# Shaping a minibinder for a Streptomyces cyclic nucleotide-binding protein

How does a binder grip a surface that offers few large side chains to hold? This site, on a putative transcriptional regulator with a cyclic nucleotide-binding domain from Streptomyces, is rich in glycine, alanine, valine and proline. Its loops mix small nonpolar patches with exposed backbone, while nearby strands add polar and charged groups.

Target sequence: MVNGVREPRGAAARAFSAGEEALLRGAGRPKEWPAGAVVLVEGGPPEGVVLIHEGLVKTTADTPGGYTSLLAVRGPGELVGELSCLDRRPRSATVMAVRPVRGTVIAADRFLRLLEQHDALALSLVRSITGRLRASDRLRADQGALPAQARVARVLLDLALHHGAGVPRAPGARVVALSQSEVASASGTSRESVVRALRQLQRDGVVSTARGRITVHDLRALAHWTDPPGARTPHRRPGAPAGRCHR

The starting design is a 72-residue minibinder that meets the site with two helices and an N-terminal loop.

Starting sequence: MAYLEDWSEEERDELARELAEHIVETVKYWKSQGYSKEEIEEKVERLLRHFSRFFSPENIAYLRRKAEEAIR

Co-folded model of the target and the binder:
Amino acid sequence: MVNGVREPRGAAARAFSAGEEALLRGAGRPKEWPAGAVVLVEGGPPEGVVLIHEGLVKTTADTPGGYTSLLAVRGPGELVGELSCLDRRPRSATVMAVRPVRGTVIAADRFLRLLEQHDALALSLVRSITGRLRASDRLRADQGALPAQARVARVLLDLALHHGAGVPRAPGARVVALSQSEVASASGTSRESVVRALRQLQRDGVVSTARGRITVHDLRALAHWTDPPGARTPHRRPGAPAGRCHR
Amino acid sequence: MAYLEDWSEEERDELARELAEHIVETVKYWKSQGYSKEEIEEKVERLLRHFSRFFSPENIAYLRRKAEEAIR
């Protein structure tokens, strides 16, 4: 529990066990990337995977209209590049470090052999991929069912809980290392709608914004914004006159 | 865009040099896959357009030169 918000996964929610991470780490070579560095290039060779130990990456793809879509954020304990090794297709996305990254680079042949040799590792990878698929399905469903503000809140809450950095003197706060344009991409909404939603959340003291980051100060309040519109019940302050319920 | 505003000019230049290595390796990969020179040139231009959002025109010119050297 963080400020009354139930965390779906804590530190134990990593895709791979410590033993499985040790197998992966032993199969490759360490490498570091500074913030902003490109880890993998869209269209590039399916030569290997990267296991992240520290830091944060984002994955993006270009669209025909020149718009860049944010596809995912990945952090410690997660793989990138595994799909192209598994399906033998070119990289579908560019992977860039958002924060400095330490990771292990594993050649594709070595990675595939590890999966063949270690059933538990292969099963853990399948579970990781199916979890990502279910999350993508939920985001797609949200676009058809929820207003922009709720979609923005869901994206922020998910990122804060799973990838948010703690704040040393504010233990309930989480920093999300994305720009407002990246939040718009992740939530499937316009930049203007994200700006509007963030301004409302800022007025309530729920978030604050800075270049390249959004701090969530009140995870419980943010969670209330994720509710479907039909479930919303207007609340009046004590003593306030009864207003019209909106339609 | 927040990336580029947060970095010094020297940091951006170093990132461009690392990216050039990726691009050269990717061009070599495309050659090994049998793509024509014209197809590779088109693919390179798509990559450079993508990265032009993050890098200066001088960095993009550098990346283009490196890609052209790899295409031959």

All structures and outcomes here are computed, so they are plausible predictions that no measurement has confirmed. Each variant is made from the running best and compared with it.

## The second helix and the N-terminal loop

Problem: Binder R53, on the second helix, hydrogen-bonds to target T68 and the backbone of target G66. What does R53L do?

Solution: The modelled interface deteriorates, and the variant has no reliable placement on the target. A leucine side chain cannot donate hydrogen bonds, so the likely cost is the lost polar attachment to this strand region.

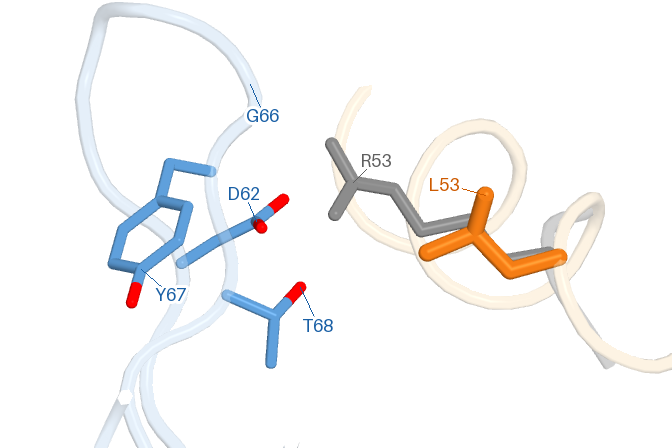
R53L near target G66 and T68, with the old side chain in gray, the new one in orange and target residues in blue. The close-ups each come from a single predicted structure, whose polar contacts are dashed; some don't hold up in repeat predictions, and the text doesn't count them.

Problem: Binder H50 rests against target D62 and forms a hydrogen bond with it. How does H50T fare?

Solution: It comes out behind in the prediction, with its position on the target uncertain. Threonine can also form hydrogen bonds, but it is probably too short to reach the aspartate from this helix.

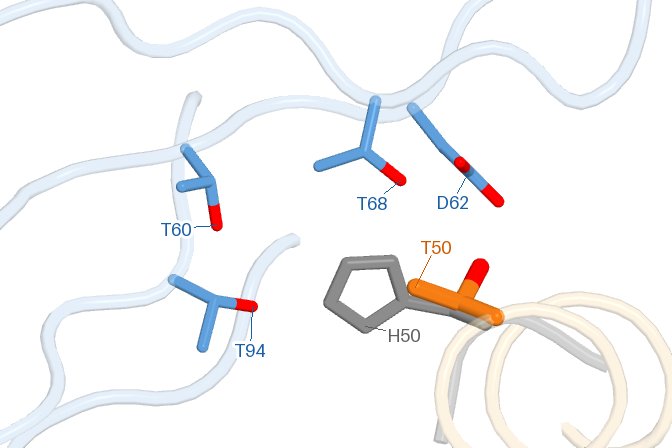
H50T beside target T60, D62, T68 and T94.

Problem: Binder D6, in the N-terminal loop, makes no persistent contact with the target. What follows from D6E?

Solution: The prediction is essentially unchanged, and the replacement is not kept. Glutamate finds no steady partner either, and the same charge on a slightly longer side chain appears to make little difference.

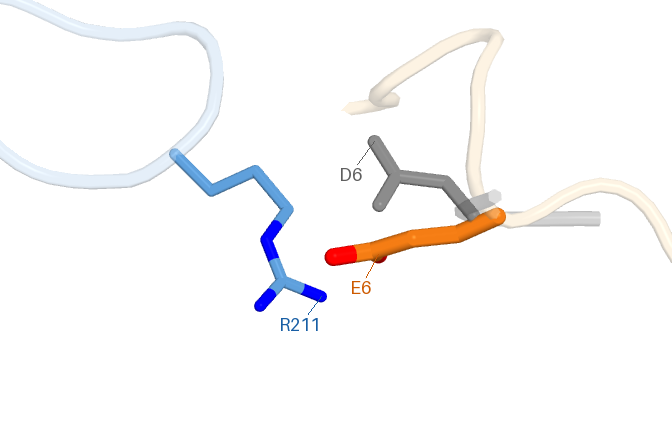
D6E with target R211.

Problem: Binder F51 lays its ring against target V38 and T94. What happens with F51S?

Solution: The variant falls behind in the prediction and settles into no dependable arrangement. Small, polar serine presumably cannot cover the valine and the threonine methyl group as a large nonpolar side chain can.

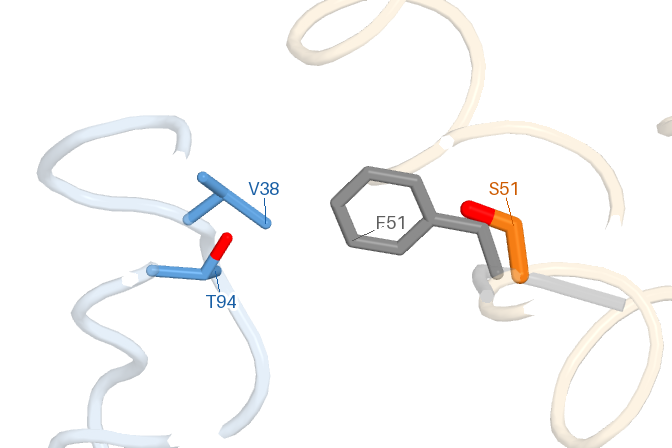
F51S with target V38 and T94.

Problem: Binder L47 makes a nonpolar contact with target V41. How does the interface respond to L47F?

Solution: The modelled interface deteriorates, leaving no trustworthy view of new contacts. Both residues are hydrophobic, which suggests a problem of shape: a broad, rigid ring may not fit the space that leucine occupies.

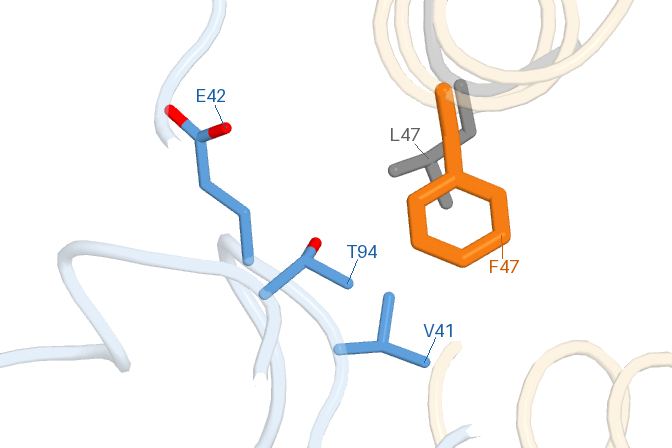
L47F near target V41, E42 and T94.

## The first helix and the contacts around it

Problem: The starting design is still the running best, and its Y29 lies across target G44, P45 and P46. What is the effect of Y29S?

Solution: This variant comes out behind in the prediction, without a well-defined binding position. Aromatic rings sit well against proline and glycine, and serine probably leaves that stretch of loop uncovered.

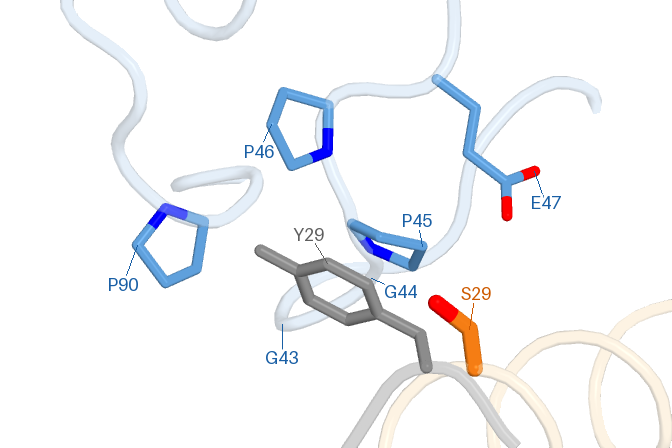
Y29S alongside target G44, P45, P46 and P90.

Problem: Binder L15, early in the first helix, touches target G36 and A37. Where does L15A stand?

Solution: Behind the running best in the prediction, and the complex is poorly defined. These target residues barely project from their loop, so the binder likely has to supply the reach, which alanine lacks.

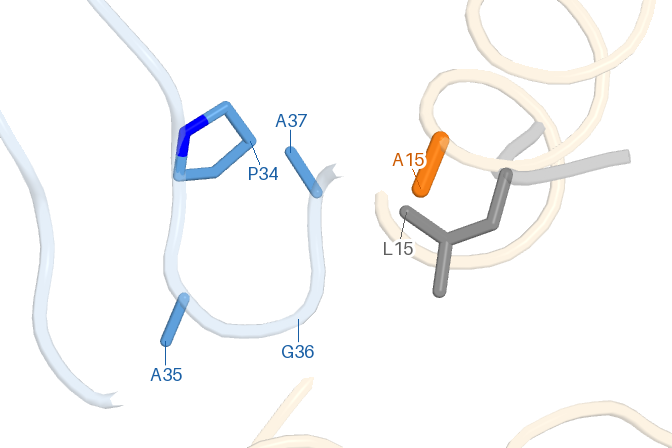
L15A beside the target loop from P34 to A37.

Problem: Back in the N-terminal loop, binder D6 has no lasting partner on the target. What does D6G change?

Solution: The modelled interface deteriorates, and no convincing placement emerges. The starting contacts do not explain this. Since glutamate is tolerated here, glycine may make the loop too flexible or remove a useful negative charge.

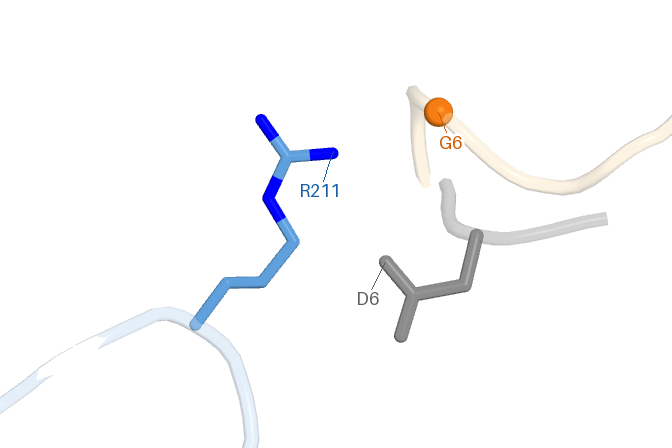
D6G with target R211.

Problem: On the second helix, binder R53 hydrogen-bonds to target T68 and the G66 backbone. How does R53K compare?

Solution: It comes out about level in the prediction, and arginine stays. Lysine keeps the bond to target T68 but loses the one to G66. Together with the leucine result, this suggests that a long, positively charged donor matters more than the G66 bond itself.

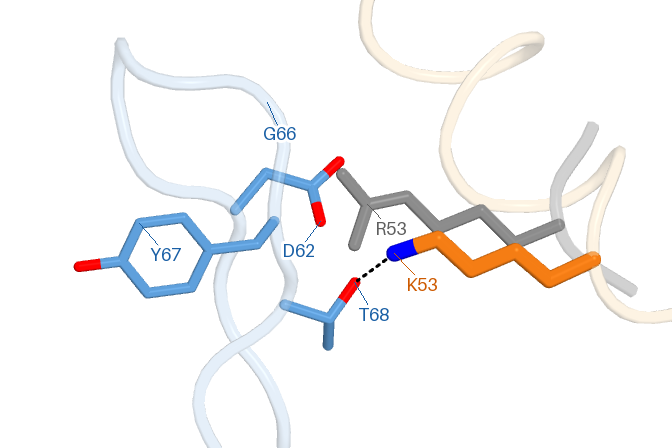
R53K near target D62, G66, Y67 and T68.

Problem: Binder Y3, near the start of the chain, does not consistently touch the target. What comes of Y3A?

Solution: The variant lands behind in the prediction and cannot be placed with confidence. No lost target contact accounts for this, although the ring might help organize the binder's own loop.

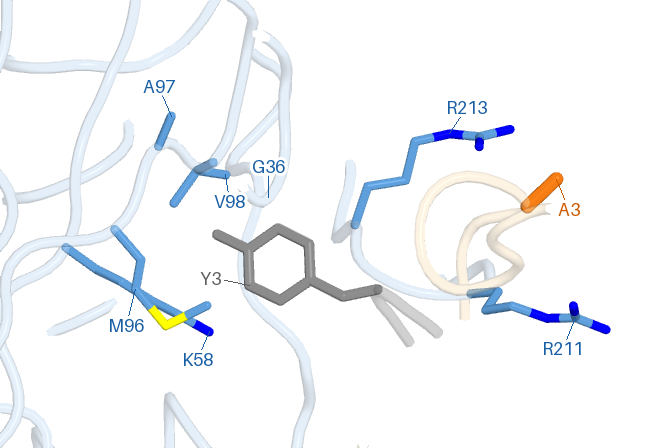
Y3A with target residues including M96, A97, V98 and R213.

Problem: Binder T26, on the first helix, sits against target G44. What does T26W bring?

Solution: The modelled interface deteriorates, with no clear arrangement of the partners. Glycine lets a helix approach closely, and tryptophan is probably too bulky for that narrow gap.

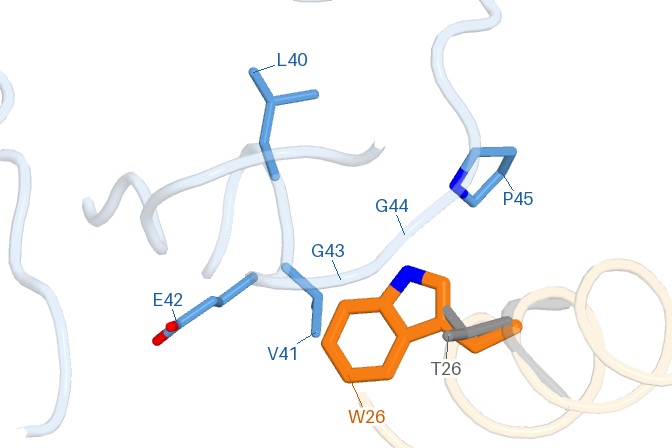
T26W beside the target stretch from L40 to P45.

## The target loop around G36 and neighbouring surfaces

Problem: Binder L15 offers a purely nonpolar side chain to target G36 and A37. How does L15N fare?

Solution: The modelled interface improves, and this variant becomes the running best. Binder N15 still lies against G36 and A37 and adds a hydrogen bond to the backbone of target A35. Unlike alanine, asparagine seems long enough to meet the loop, and its amide suits the exposed backbone.

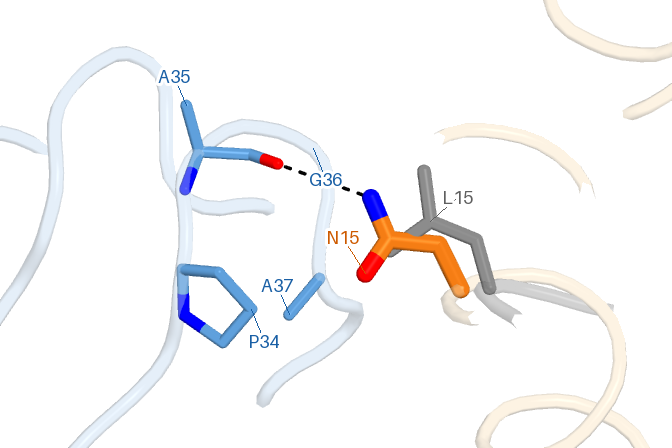
L15N beside target P34, A35, G36 and A37.

Problem: In the running best, which now carries L15N, binder E5 leans on target R211. What happens with E5T?

Solution: It comes out behind in the prediction. The binder shifts on the target, and its T5 touches target A35 instead. A long, negatively charged side chain beside the arginine probably helps hold the earlier orientation.

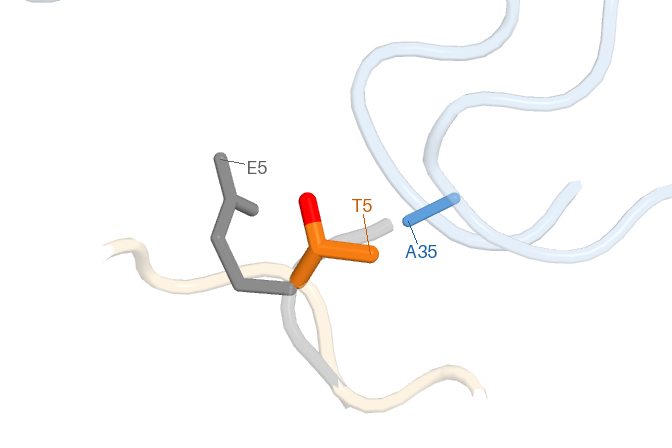
E5T with target A35.

Problem: Binder F51 covers target V38 and T94. What is the result of F51L?

Solution: The modelled interface holds about steady, so phenylalanine is retained. Binder L51 only grazes target T94, and binder H22 loses its hydrogen bond to the target V38 backbone. Meanwhile, binder N15 gains a hydrogen bond to the target G36 backbone, binder H50 gains one to target T60, and binder R46 forms a salt bridge with target D62. These gains may offset the thinner packing.

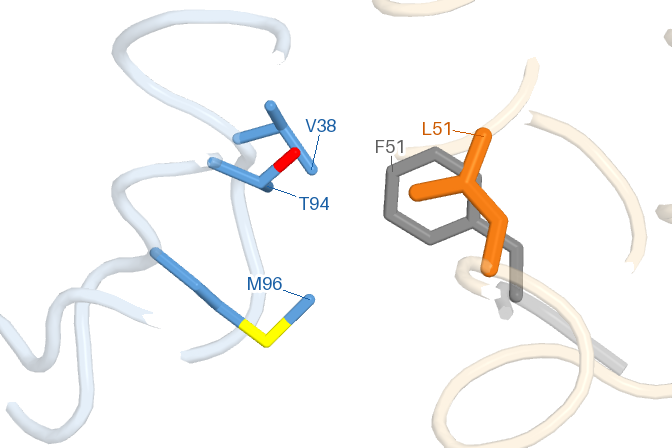
F51L near target V38, T94 and M96.

Problem: Binder H22 touches target V38 and V41 and hydrogen-bonds to the V38 backbone. What does H22L do?

Solution: The variant comes out far ahead in the prediction, and H22L joins L15N in the running best. Binder L22 keeps contact with both valines and gives up the hydrogen bond. Leucine likely matches this hydrophobic patch better, whereas histidine's bond may not repay the cost of taking a polar ring out of water.

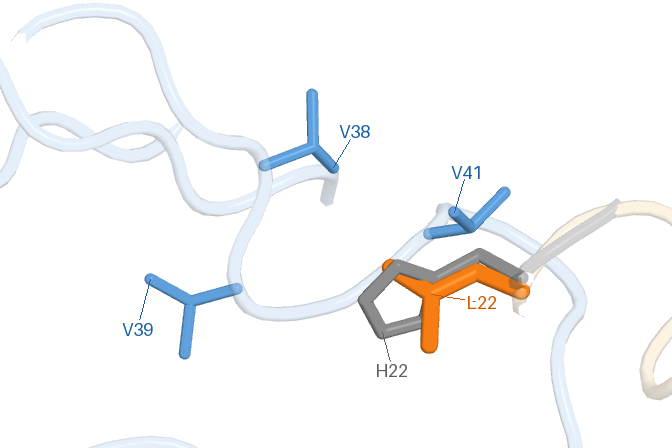
H22L with target V38, V39 and V41.

Problem: In this running best, binder F51 still rests on target V38 and T94. How does F51A compare?

Solution: The modelled interface deteriorates sharply, and the binder has no reliable position. Serine also does poorly here while leucine is tolerated, so the position appears to need substantial nonpolar bulk, more than a methyl group provides.

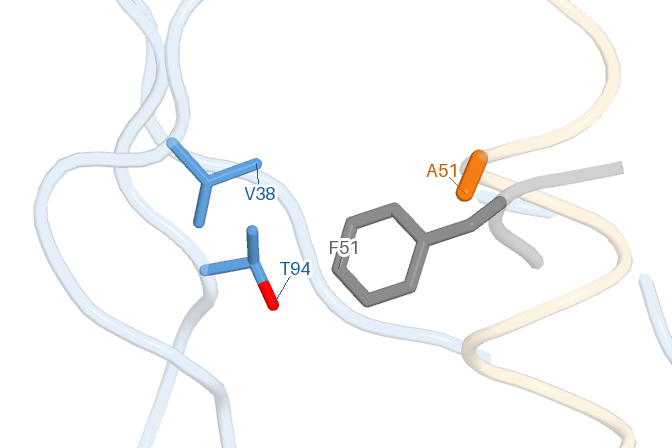
F51A with target V38 and T94.

Problem: In the running best, binder W7 lies against target G36. What follows from W7L?

Solution: The modelled interface improves, and the replacement is carried forward. Binder L7 contacts target A35, while the backbone of binder L4 gains a hydrogen bond to the backbone of target V98. The smaller side chain may let the N-terminal loop settle close enough for that pairing.

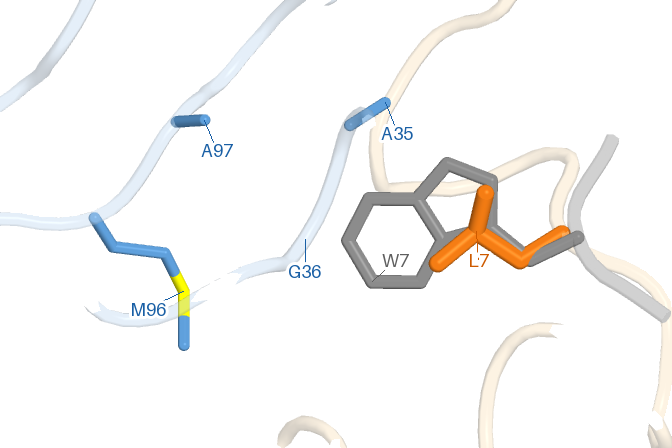
W7L near target A35, G36, M96 and A97.

## The interface as a whole

The overall best design is W7L + L15N + H22L. It comes out far ahead of the starting design in the prediction, and its interface is modelled with confidence.

Final sequence: MAYLEDLSEEERDENARELAELIVETVKYWKSQGYSKEEIEEKVERLLRHFSRFFSPENIAYLRRKAEEAIR

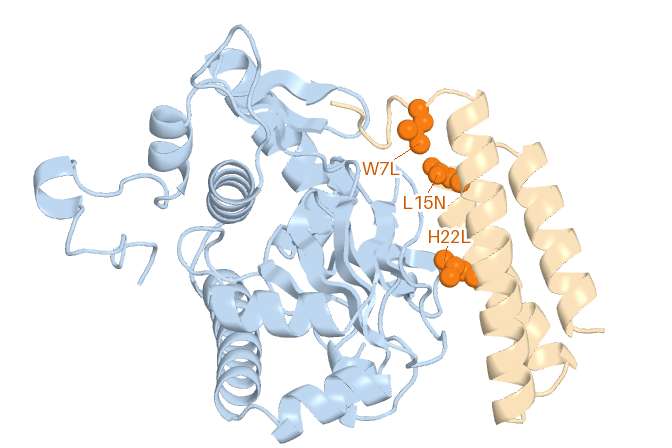
The whole final complex, with the target in pale blue, the binder in pale orange and the side chains of W7L + L15N + H22L as orange spheres.

The predictions favor a hydrophobic centre, in which binder L19, L22, L47 and F51 cover target V38 and V41, and binder F51 and F54 extend the cover to target M96. Leucine is strongly preferred to histidine at binder position 22. Position 51 needs a sizeable nonpolar side chain, either phenylalanine or leucine.

Along the target's loops, they favor side chains fitted to exposed backbone. On the binder, that means an amide at position 15, a compact residue at 26 and an aromatic ring at 29 against the prolines, with neighbouring W30 hydrogen-bonding to the target G43 backbone.

In the binder's N-terminal loop, the preference is for leucine at 7, tyrosine at 3 and acidic residues at 5 and 6. In the final model, binder E5 and D6 form salt bridges with target R211 and R213, respectively, and binder Y3 touches target R99 and A177. At the polar edge of the second helix, histidine is favored at 50 and arginine or lysine at 53, although the starting hydrogen bonds of these positions do not appear in the final model.

The predictions argue against shrinking binder positions 15, 29, 50 or 51 to small side chains, putting large rings at 26 or 47, or making 53 nonpolar. They also discourage trimming the loop at 3, 5 or 6, even where a residue shows no steady contact in the starting model.